# Shaping a minibinder for a DUF1697 domain-containing protein

The target, a DUF1697 domain-containing protein: MITYIALLRGINVSGKNKIVMADLKQMLLQLGFSNITTYIQSGNIVFSSKEVDAIVLSEKIHKQILNTFKLDVPVLVLASSTLQTIFNNHPYAEEDEKQIYFVLLKSTPSAALVAELNKGTYATEKFVVTNNCVYLLCLNGFGKAKCNNNFFERKLGVQATTRNYKTMAKLVEISKNTEA

The starting design, a 75-residue helical minibinder: GINIDELMYRMDEFLLEAEEKNPDIQELLKLYKKLEKYDKMSEEERRKLLEKLKEKAKKYGIDVEAIIEEVKEEQ

Co-folded model of the target and the binder:
Amino acid sequence: MITYIALLRGINVSGKNKIVMADLKQMLLQLGFSNITTYIQSGNIVFSSKEVDAIVLSEKIHKQILNTFKLDVPVLVLASSTLQTIFNNHPYAEEDEKQIYFVLLKSTPSAALVAELNKGTYATEKFVVTNNCVYLLCLNGFGKAKCNNNFFERKLGVQATTRNYKTMAKLVEISKNTEA
Amino acid sequence: GINIDELMYRMDEFLLEAEEKNPDIQELLKLYKKLEKYDKMSEEERRKLLEKLKEKAKKYGIDVEAIIEEVKEEQ
Repeated sequence: MITYIALLRGINVSGKNKIVMADLKQMLLQLGFSNITTYIQSGNIVFSSKEVDAIVLSEKIHKQILNTFKLDVPVLVLASSTLQTIFNNHPYAEEDEKQIYFVLLKSTPSAALVAELNKGTYATEKFVVTNNCVYLLCLNGFGKAKCNNNFFERKLGVQATTRNYKTMAKLVEISKNTEA
Repeated sequence: GINIDELMYRMDEFLLEAEEKNPDIQELLKLYKKLEKYDKMSEEERRKLLEKLKEKAKKYGIDVEAIIEEVKEEQ
């Protein structure tokens, strides 16, 4: 059994993609997943599966959400070990946690797009791009940030899902408790 | 009481993925920003702000009441 985290992009915003977390949990039970914990309505799921391929799980969940809720929702699936590595390697340990965000990338962006993005300068945001995450620091808080999820998807040409520091820390905690 | 800092922090994730040019999101952001002054408001002002926030957020697909419940369960 491997512990995974699934992250749903853009559910429960703007009147589109509304999914009740209890219904989502029931759907996942019917798919045969175990140890299912949902965390807050932004669509964070910790679960266990014998499947070793996170891409297979992502496609399976995406298809079942489409069939059950009739919604085309991007799904990103990470092994618990990958989530923990991303969380522990963030470069902003001396900053205010409330300014730290994780832009989780569904695929590795091209080096050319990363190089082009890194030429830009931003007065109130700093970021570091890696193969599977952009570590984002919003110095003036979220409400004034120009570098949001849609910005990074556009610049890097990959699908992404953004979570704040507290959500990432809680998902790490839940995933460790699930493995115990 | 409601932990307003925690409520705002949890709403951030919805707002980080929202289209900033969407006028519906812009209205919600104005109410969200008023929460920064929540502790200095009268009880009646707090109640009216939260009612308006819940109503506008629900219209846009964000269930603020459920977020508040989640925050309370973690305390």

The site on the target includes a strand from T161 to N164, a loop from R9 to G15 and another from I40 to S42. It also offers the aromatic rings of Y101 and F142 and the positive charges of R9, K98, R163 and K166.

Every structure and binding outcome here is computed, and none is measured. Each variant is built on the working design, the best so far, and compared with it.

## 1. F14Y

Problem: F14 sits in binder helix 1. Its contacts are unknown because the starting design cannot be placed reliably on the target. What does adding a hydroxyl do?

Solution: Computed binding goes up, and this becomes the working design. Y14 rests against target Q41, a polar neighbor that may suit tyrosine better than phenylalanine.

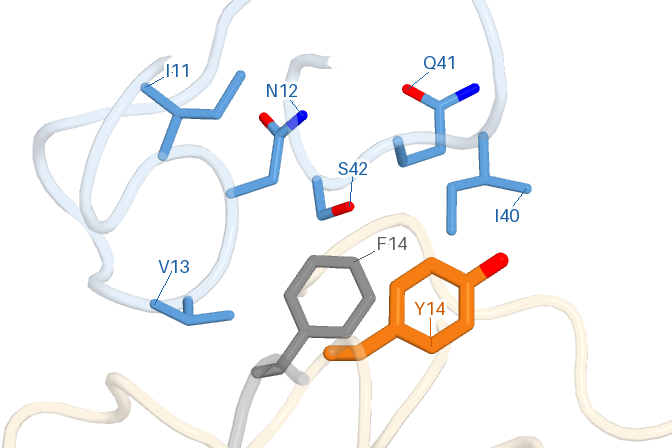
F14Y, with the old side chain gray, the new one orange, and target residues including V13, I40 and Q41 blue. The close-ups each come from a single predicted structure, whose polar contacts are dashed; a bond that most other predictions lack is treated as absent in the text.

## 2. E6R

Problem: Binder E6, in helix 1, forms a salt bridge with target K98. What happens when its charge is reversed?

Solution: The variant scores far below the working design and has no reliable placement. Repulsion between arginine and the target's lysines is a likely cause.

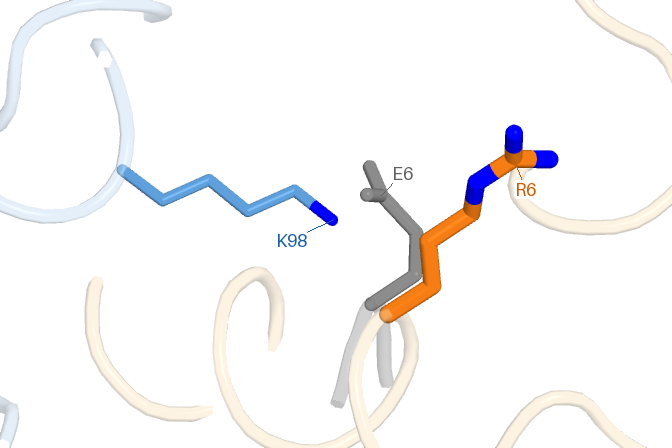
E6R laid onto the earlier pose, beside target K98.

## 3. E17V

Problem: In helix 1, binder E17 pairs with target R163, contacts R9, N149 and T161, and hydrogen-bonds to the G10 and T162 backbones. How does nonpolar valine compare?

Solution: Computed binding is about the same, so E17 stays. The binder shifts, V17 meets target G10 and V13, and binder E6 loses its salt bridge. New hydrophobic contact may offset the lost polar bonds.

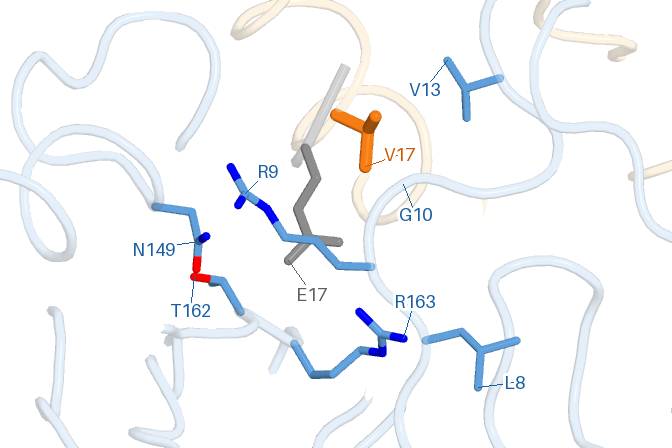
E17V near target R9, G10, V13 and R163.

## 4. E13Q

Problem: Binder E13, also in helix 1, touches target I40, forms a salt bridge with R163 and hydrogen-bonds to N164 and T167. What does a neutral amide change?

Solution: The variant is predicted to bind far better and is carried forward. In a shifted pose, Q13 bonds to target T167 and the backbones of T162 and N164, while binder E20 gains a salt bridge with target R9. Unlike glutamate, glutamine can donate hydrogen bonds, which may outweigh losing the salt bridges from binder positions 6 and 13.

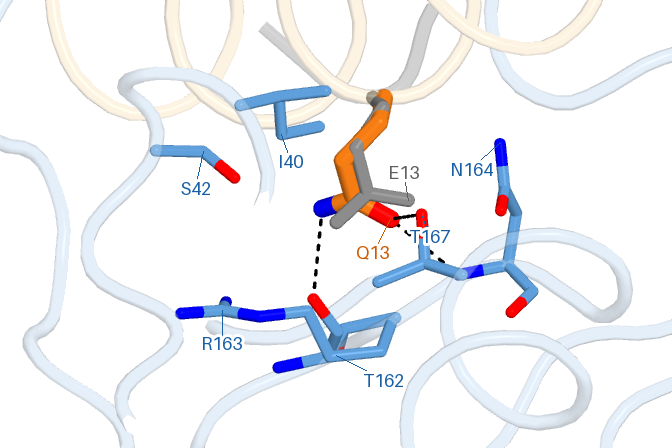
E13Q among target I40, T162, R163, N164 and T167.

## 5. L16K+Y60H

Problem: Binder L16, in helix 1, lies against target Y101, F142 and T162. Binder Y60, in helix 3, bonds backbone to backbone with target S14. How do lysine and histidine fare?

Solution: The calculation strongly disfavors the pair and finds no dependable pose. A charge in the aromatic patch is a plausible cause, but the two mutations' effects cannot be separated.

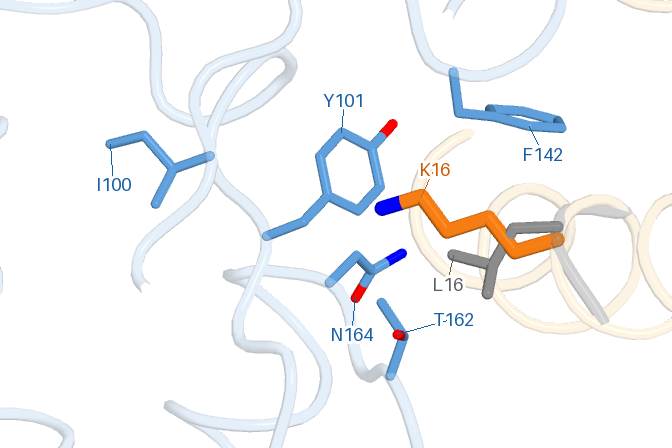
L16K laid onto the earlier pose, with target Y101, F142 and T162.

## 6. L29H

Problem: From helix 2, binder L29 contacts target F142. What does a polar ring do here?

Solution: It scores above the working design and is kept. H29 lies against target G143, and binder N22 gains a hydrogen bond to target S14, while binder D12 and L15 leave target F142. The flat ring may fit well against glycine's exposed backbone.

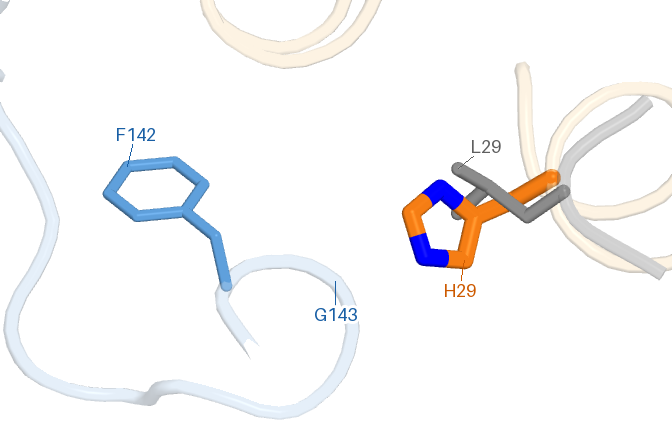
L29H beside target F142 and G143.

## 7. L16Y

Problem: Binder L16 still touches target Y101, F142 and T162. How does this aromatic patch respond to another ring?

Solution: Computed binding drops sharply. Y16 retains those partners, reaches target N148 and bonds to the N149 backbone, but binder Y14, E17 and A18 lose interactions with target I40, S42 and V13, respectively. The extra bulk probably disturbs how the helix sits.

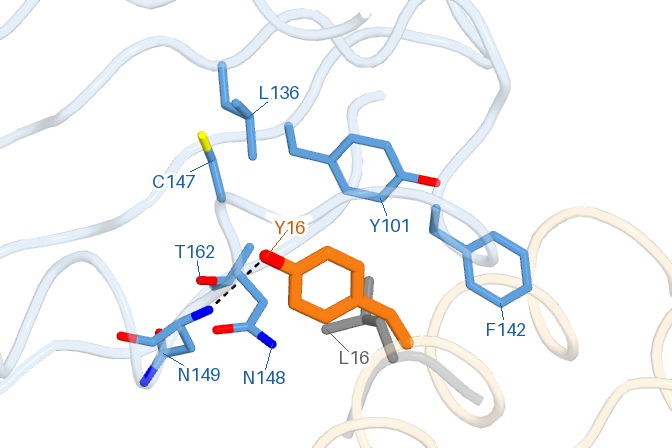
L16Y among target Y101, F142, N148 and N149.

## 8. E70F

Problem: Binder E70, in helix 4, only grazes target I40. What comes of placing a large hydrophobic side chain there?

Solution: The variant is predicted to bind worse. F70 finds no lasting partner, and the backbone of binder E20 loses a hydrogen bond to target N150. The ring may simply be left exposed.

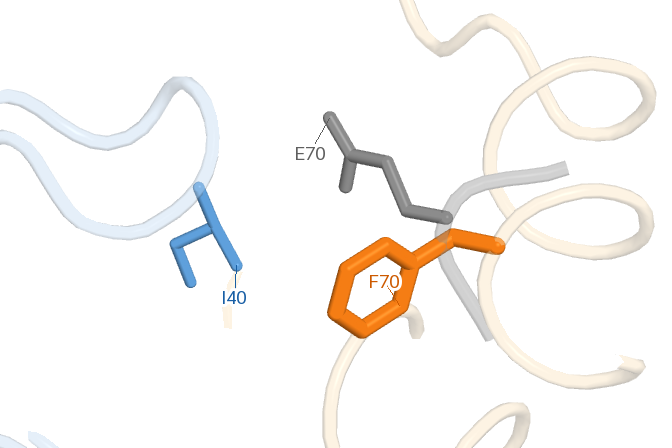
E70F with target I40.

## 9. E17Q+D39E

Problem: Binder E17 now touches target V13, hydrogen-bonds to S42 and pairs with R163. Binder D39, in helix 2, has no consistent target contact. What follows from neutralizing the first and lengthening the second?

Solution: The calculation favors the pair, and both join the working design. Q17 gives up the salt bridge but bonds to both the side chain and backbone of target S42. Binder E19 gains a hydrogen bond to target N148, and binder E20 to target R9 and T161. E39 remains off the interface, so Q17 is the likelier contributor, though neither is tested alone.

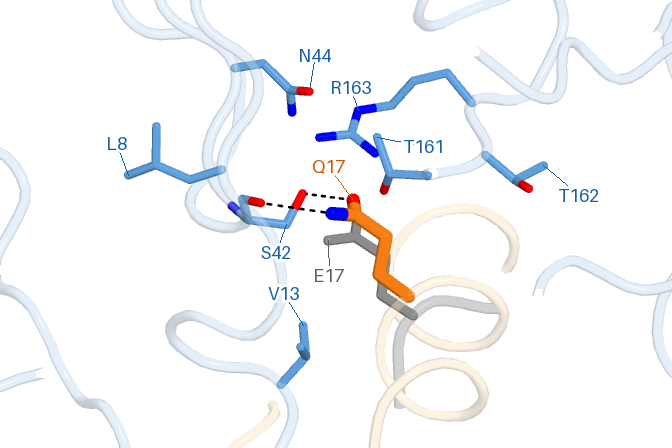
E17Q near target V13, S42 and R163.

## 10. Y14V

Problem: Binder Y14 covers target I40, Q41 and S42 and bonds to the Q41 backbone. How does a small, branched side chain compare?

Solution: Valine scores below tyrosine. It only brushes target V13, I40 and S42, and the newly gained bonds of binder E19 and E20 disappear. This loop seems to reward tyrosine's reach and hydroxyl.

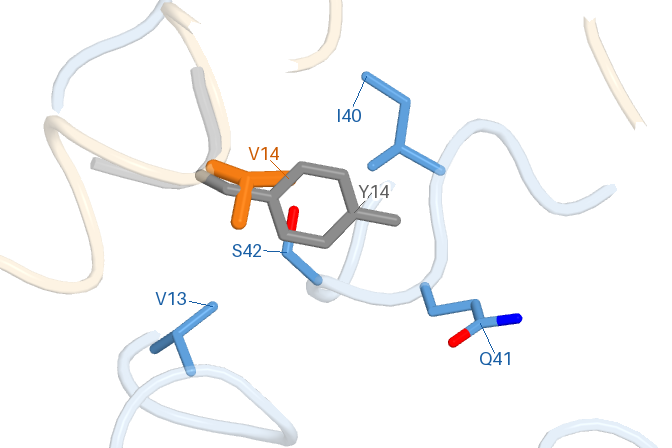
Y14V with target V13, I40, Q41 and S42.

## 11. D5S

Problem: Early in helix 1, binder D5 forms a salt bridge with target K98. What is the effect of uncharged serine?

Solution: Computed binding goes down. S5 makes no stable target contact, and binder E20 loses hold of target T161. The charge pair may help anchor the helix.

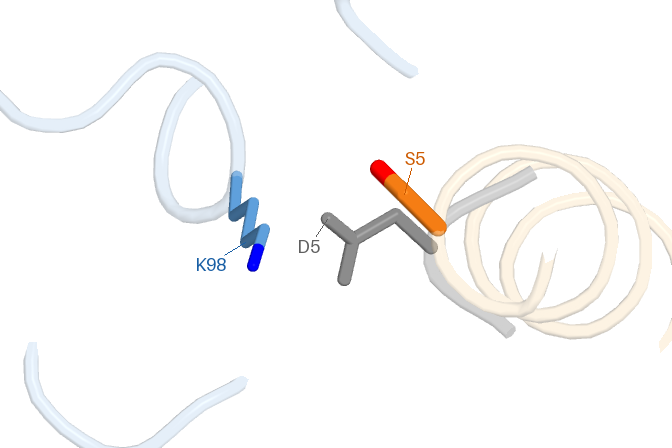
D5S beside target K98.

## 12. N22Y

Problem: Binder N22, in the loop after helix 1, lightly touches target V13 and S14. What does a larger side chain do?

Solution: The calculation disfavors it. Y22 makes the same glancing contacts, while binder A18 leaves target V13 and binder E20 loses hydrogen bonds. Asparagine may suit the loop's shape better.

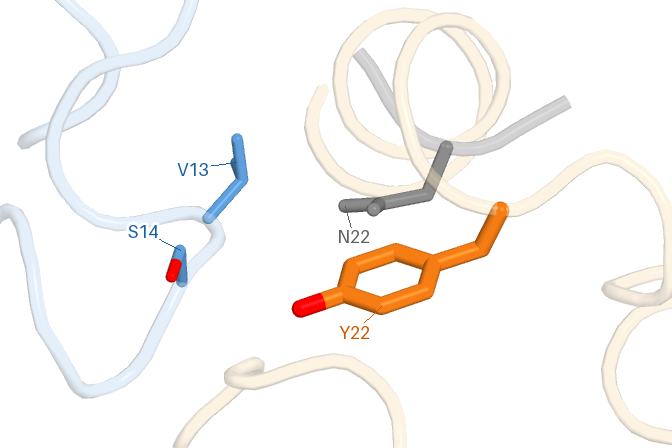
N22Y near target V13 and S14.

## 13. K30E

Problem: Binder K30, in helix 2, has no regular partner on the target. Does reversing its charge matter?

Solution: The variant is predicted to bind worse. E30 also stays clear of the target, yet binder E19 and E20 lose hydrogen bonds. The contacts do not explain this distant effect.

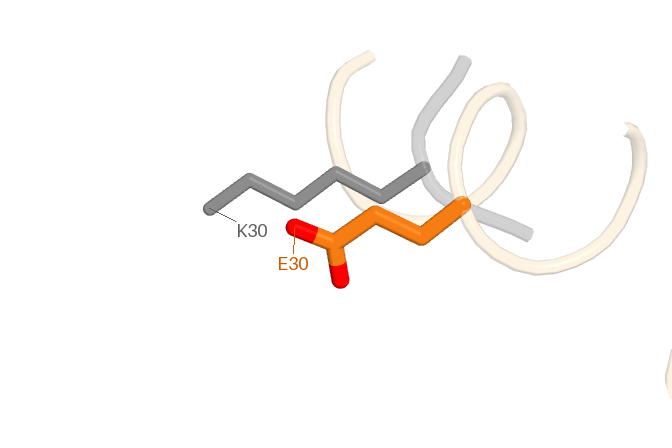
K30E, with no target residue close enough to draw.

## 14. A18V

Problem: In helix 1, binder A18 sets its methyl group against target V13. How does more hydrophobic bulk fare?

Solution: It scores below the working design. V18 keeps the contact and binder E19 trades target N148 for a salt bridge with R9, but binder Y14 and Q17 part from target I40 and V13, respectively. Valine may crowd a tight spot.

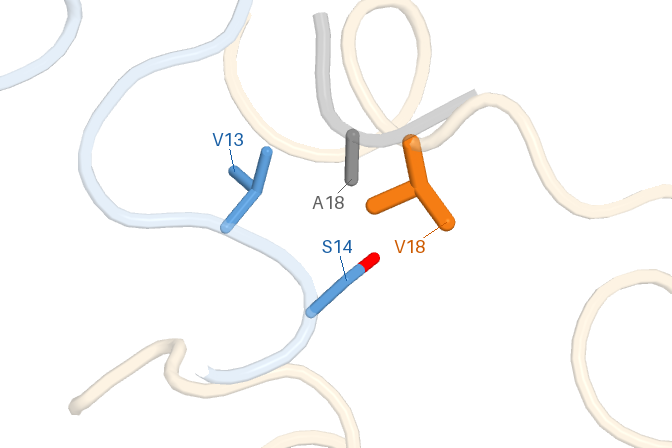
A18V beside target V13 and S14.

## 15. L16F

Problem: Binder L16 nestles against target Y101, F142 and T162. What happens with a ring that lacks tyrosine's hydroxyl?

Solution: The variant is predicted to bind far worse. F16 adds target N148 to those partners, while binder Q13, Y14 and Q17 all lose interactions. Both rings fare alike, pointing to size or shape more than the hydroxyl.

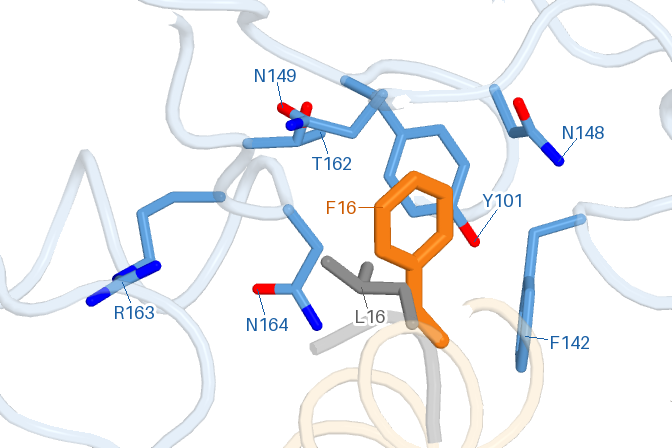
L16F among target Y101, F142, N148 and T162.

## 16. A18M

Problem: Binder A18 contacts target V13. How does methionine, longer and more flexible than valine, behave here?

Solution: Computed binding falls steeply. M18 still meets target V13, but binder K21 and Y60 lose their interactions with target S14. Together with A18V, this suggests there is little room beside the loop.

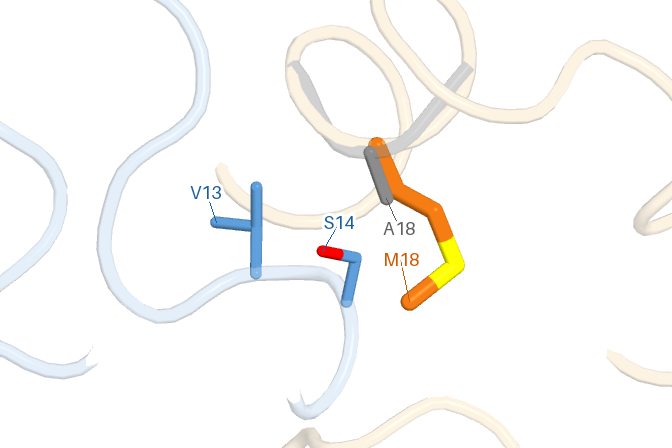
A18M with target V13 and S14.

## 17. E20P

Problem: Late in helix 1, binder E20 pairs with target R9, touches N149 and hydrogen-bonds to R9, T161 and the T162 backbone. What does rigid proline change?

Solution: The mutation is disfavored by the calculation. P20 merely skims target N148, and binder K21 comes away from target G10 and S14. Proline removes the carboxylate and may also distort the end of the helix.

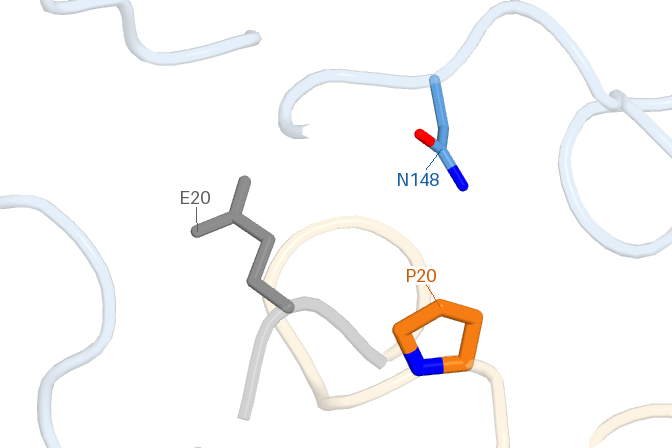
E20P near target N148, with the old binder laid onto the new pose.

## 18. Y60I

Problem: Binder Y60 bonds through its backbone to the backbones of target S14 and G15. What happens when its side chain becomes isoleucine?

Solution: The variant scores far below the working design. I60 preserves those bonds, but binder A18, E19 and E20 lose interactions with target V13, N148 and R9, respectively. Tyrosine may support the binder's local shape, although its target contacts alone do not explain the drop.

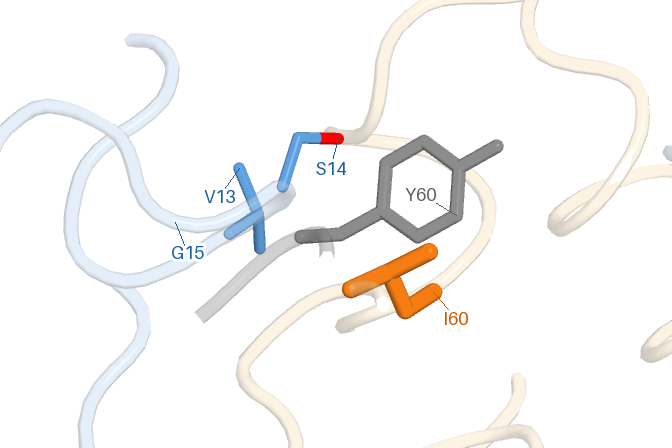
Y60I beside target V13, S14 and G15.

## The final design

The best design is variant 9, which carries E13Q+F14Y+E17Q+L29H+D39E. It is predicted to bind far better than the start, with a confidently modelled interface.

Its sequence: GINIDELMYRMDQYLLQAEEKNPDIQELHKLYKKLEKYEKMSEEERRKLLEKLKEKAKKYGIDVEAIIEEVKEEQ

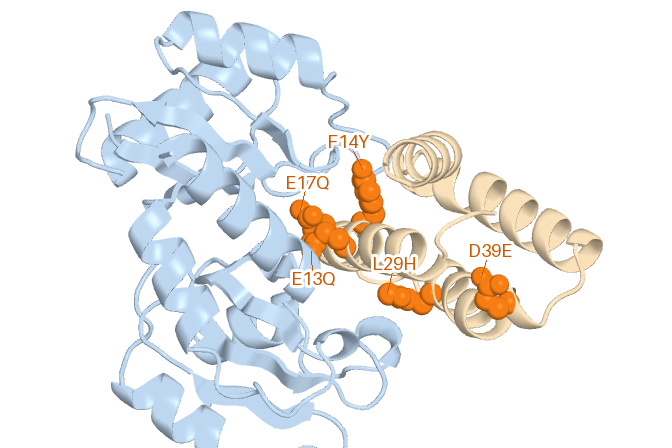
The final complex, with the target pale blue, the binder pale orange and the side chains that differ from the start as orange spheres.

## What this target wants

The predictions favor an interface carried by binder helix 1. At position 13 they prefer glutamine, which bonds to the backbone of target T162 and N164. Glutamine also fits at 17, facing target S42, though it is only tested alongside D39E. Position 14 does best with tyrosine over target I40 to S42, position 16 with leucine against target Y101 and F142, and position 18 with a small alanine beside target V13.

Toward the ends of that helix, acidic side chains are favored: binder D5, E6 and E20 pair with target K98, K166 and R9, respectively. Beyond it, the calculation prefers histidine at binder position 29 and tyrosine at 60.

The predictions argue against removing those acids, putting an aromatic ring at 16, shrinking 14, enlarging 18, or adding rings at the peripheral positions 22 and 70. They favor side chains that let the whole helix stay seated over ones that gain a local contact at their neighbors' expense.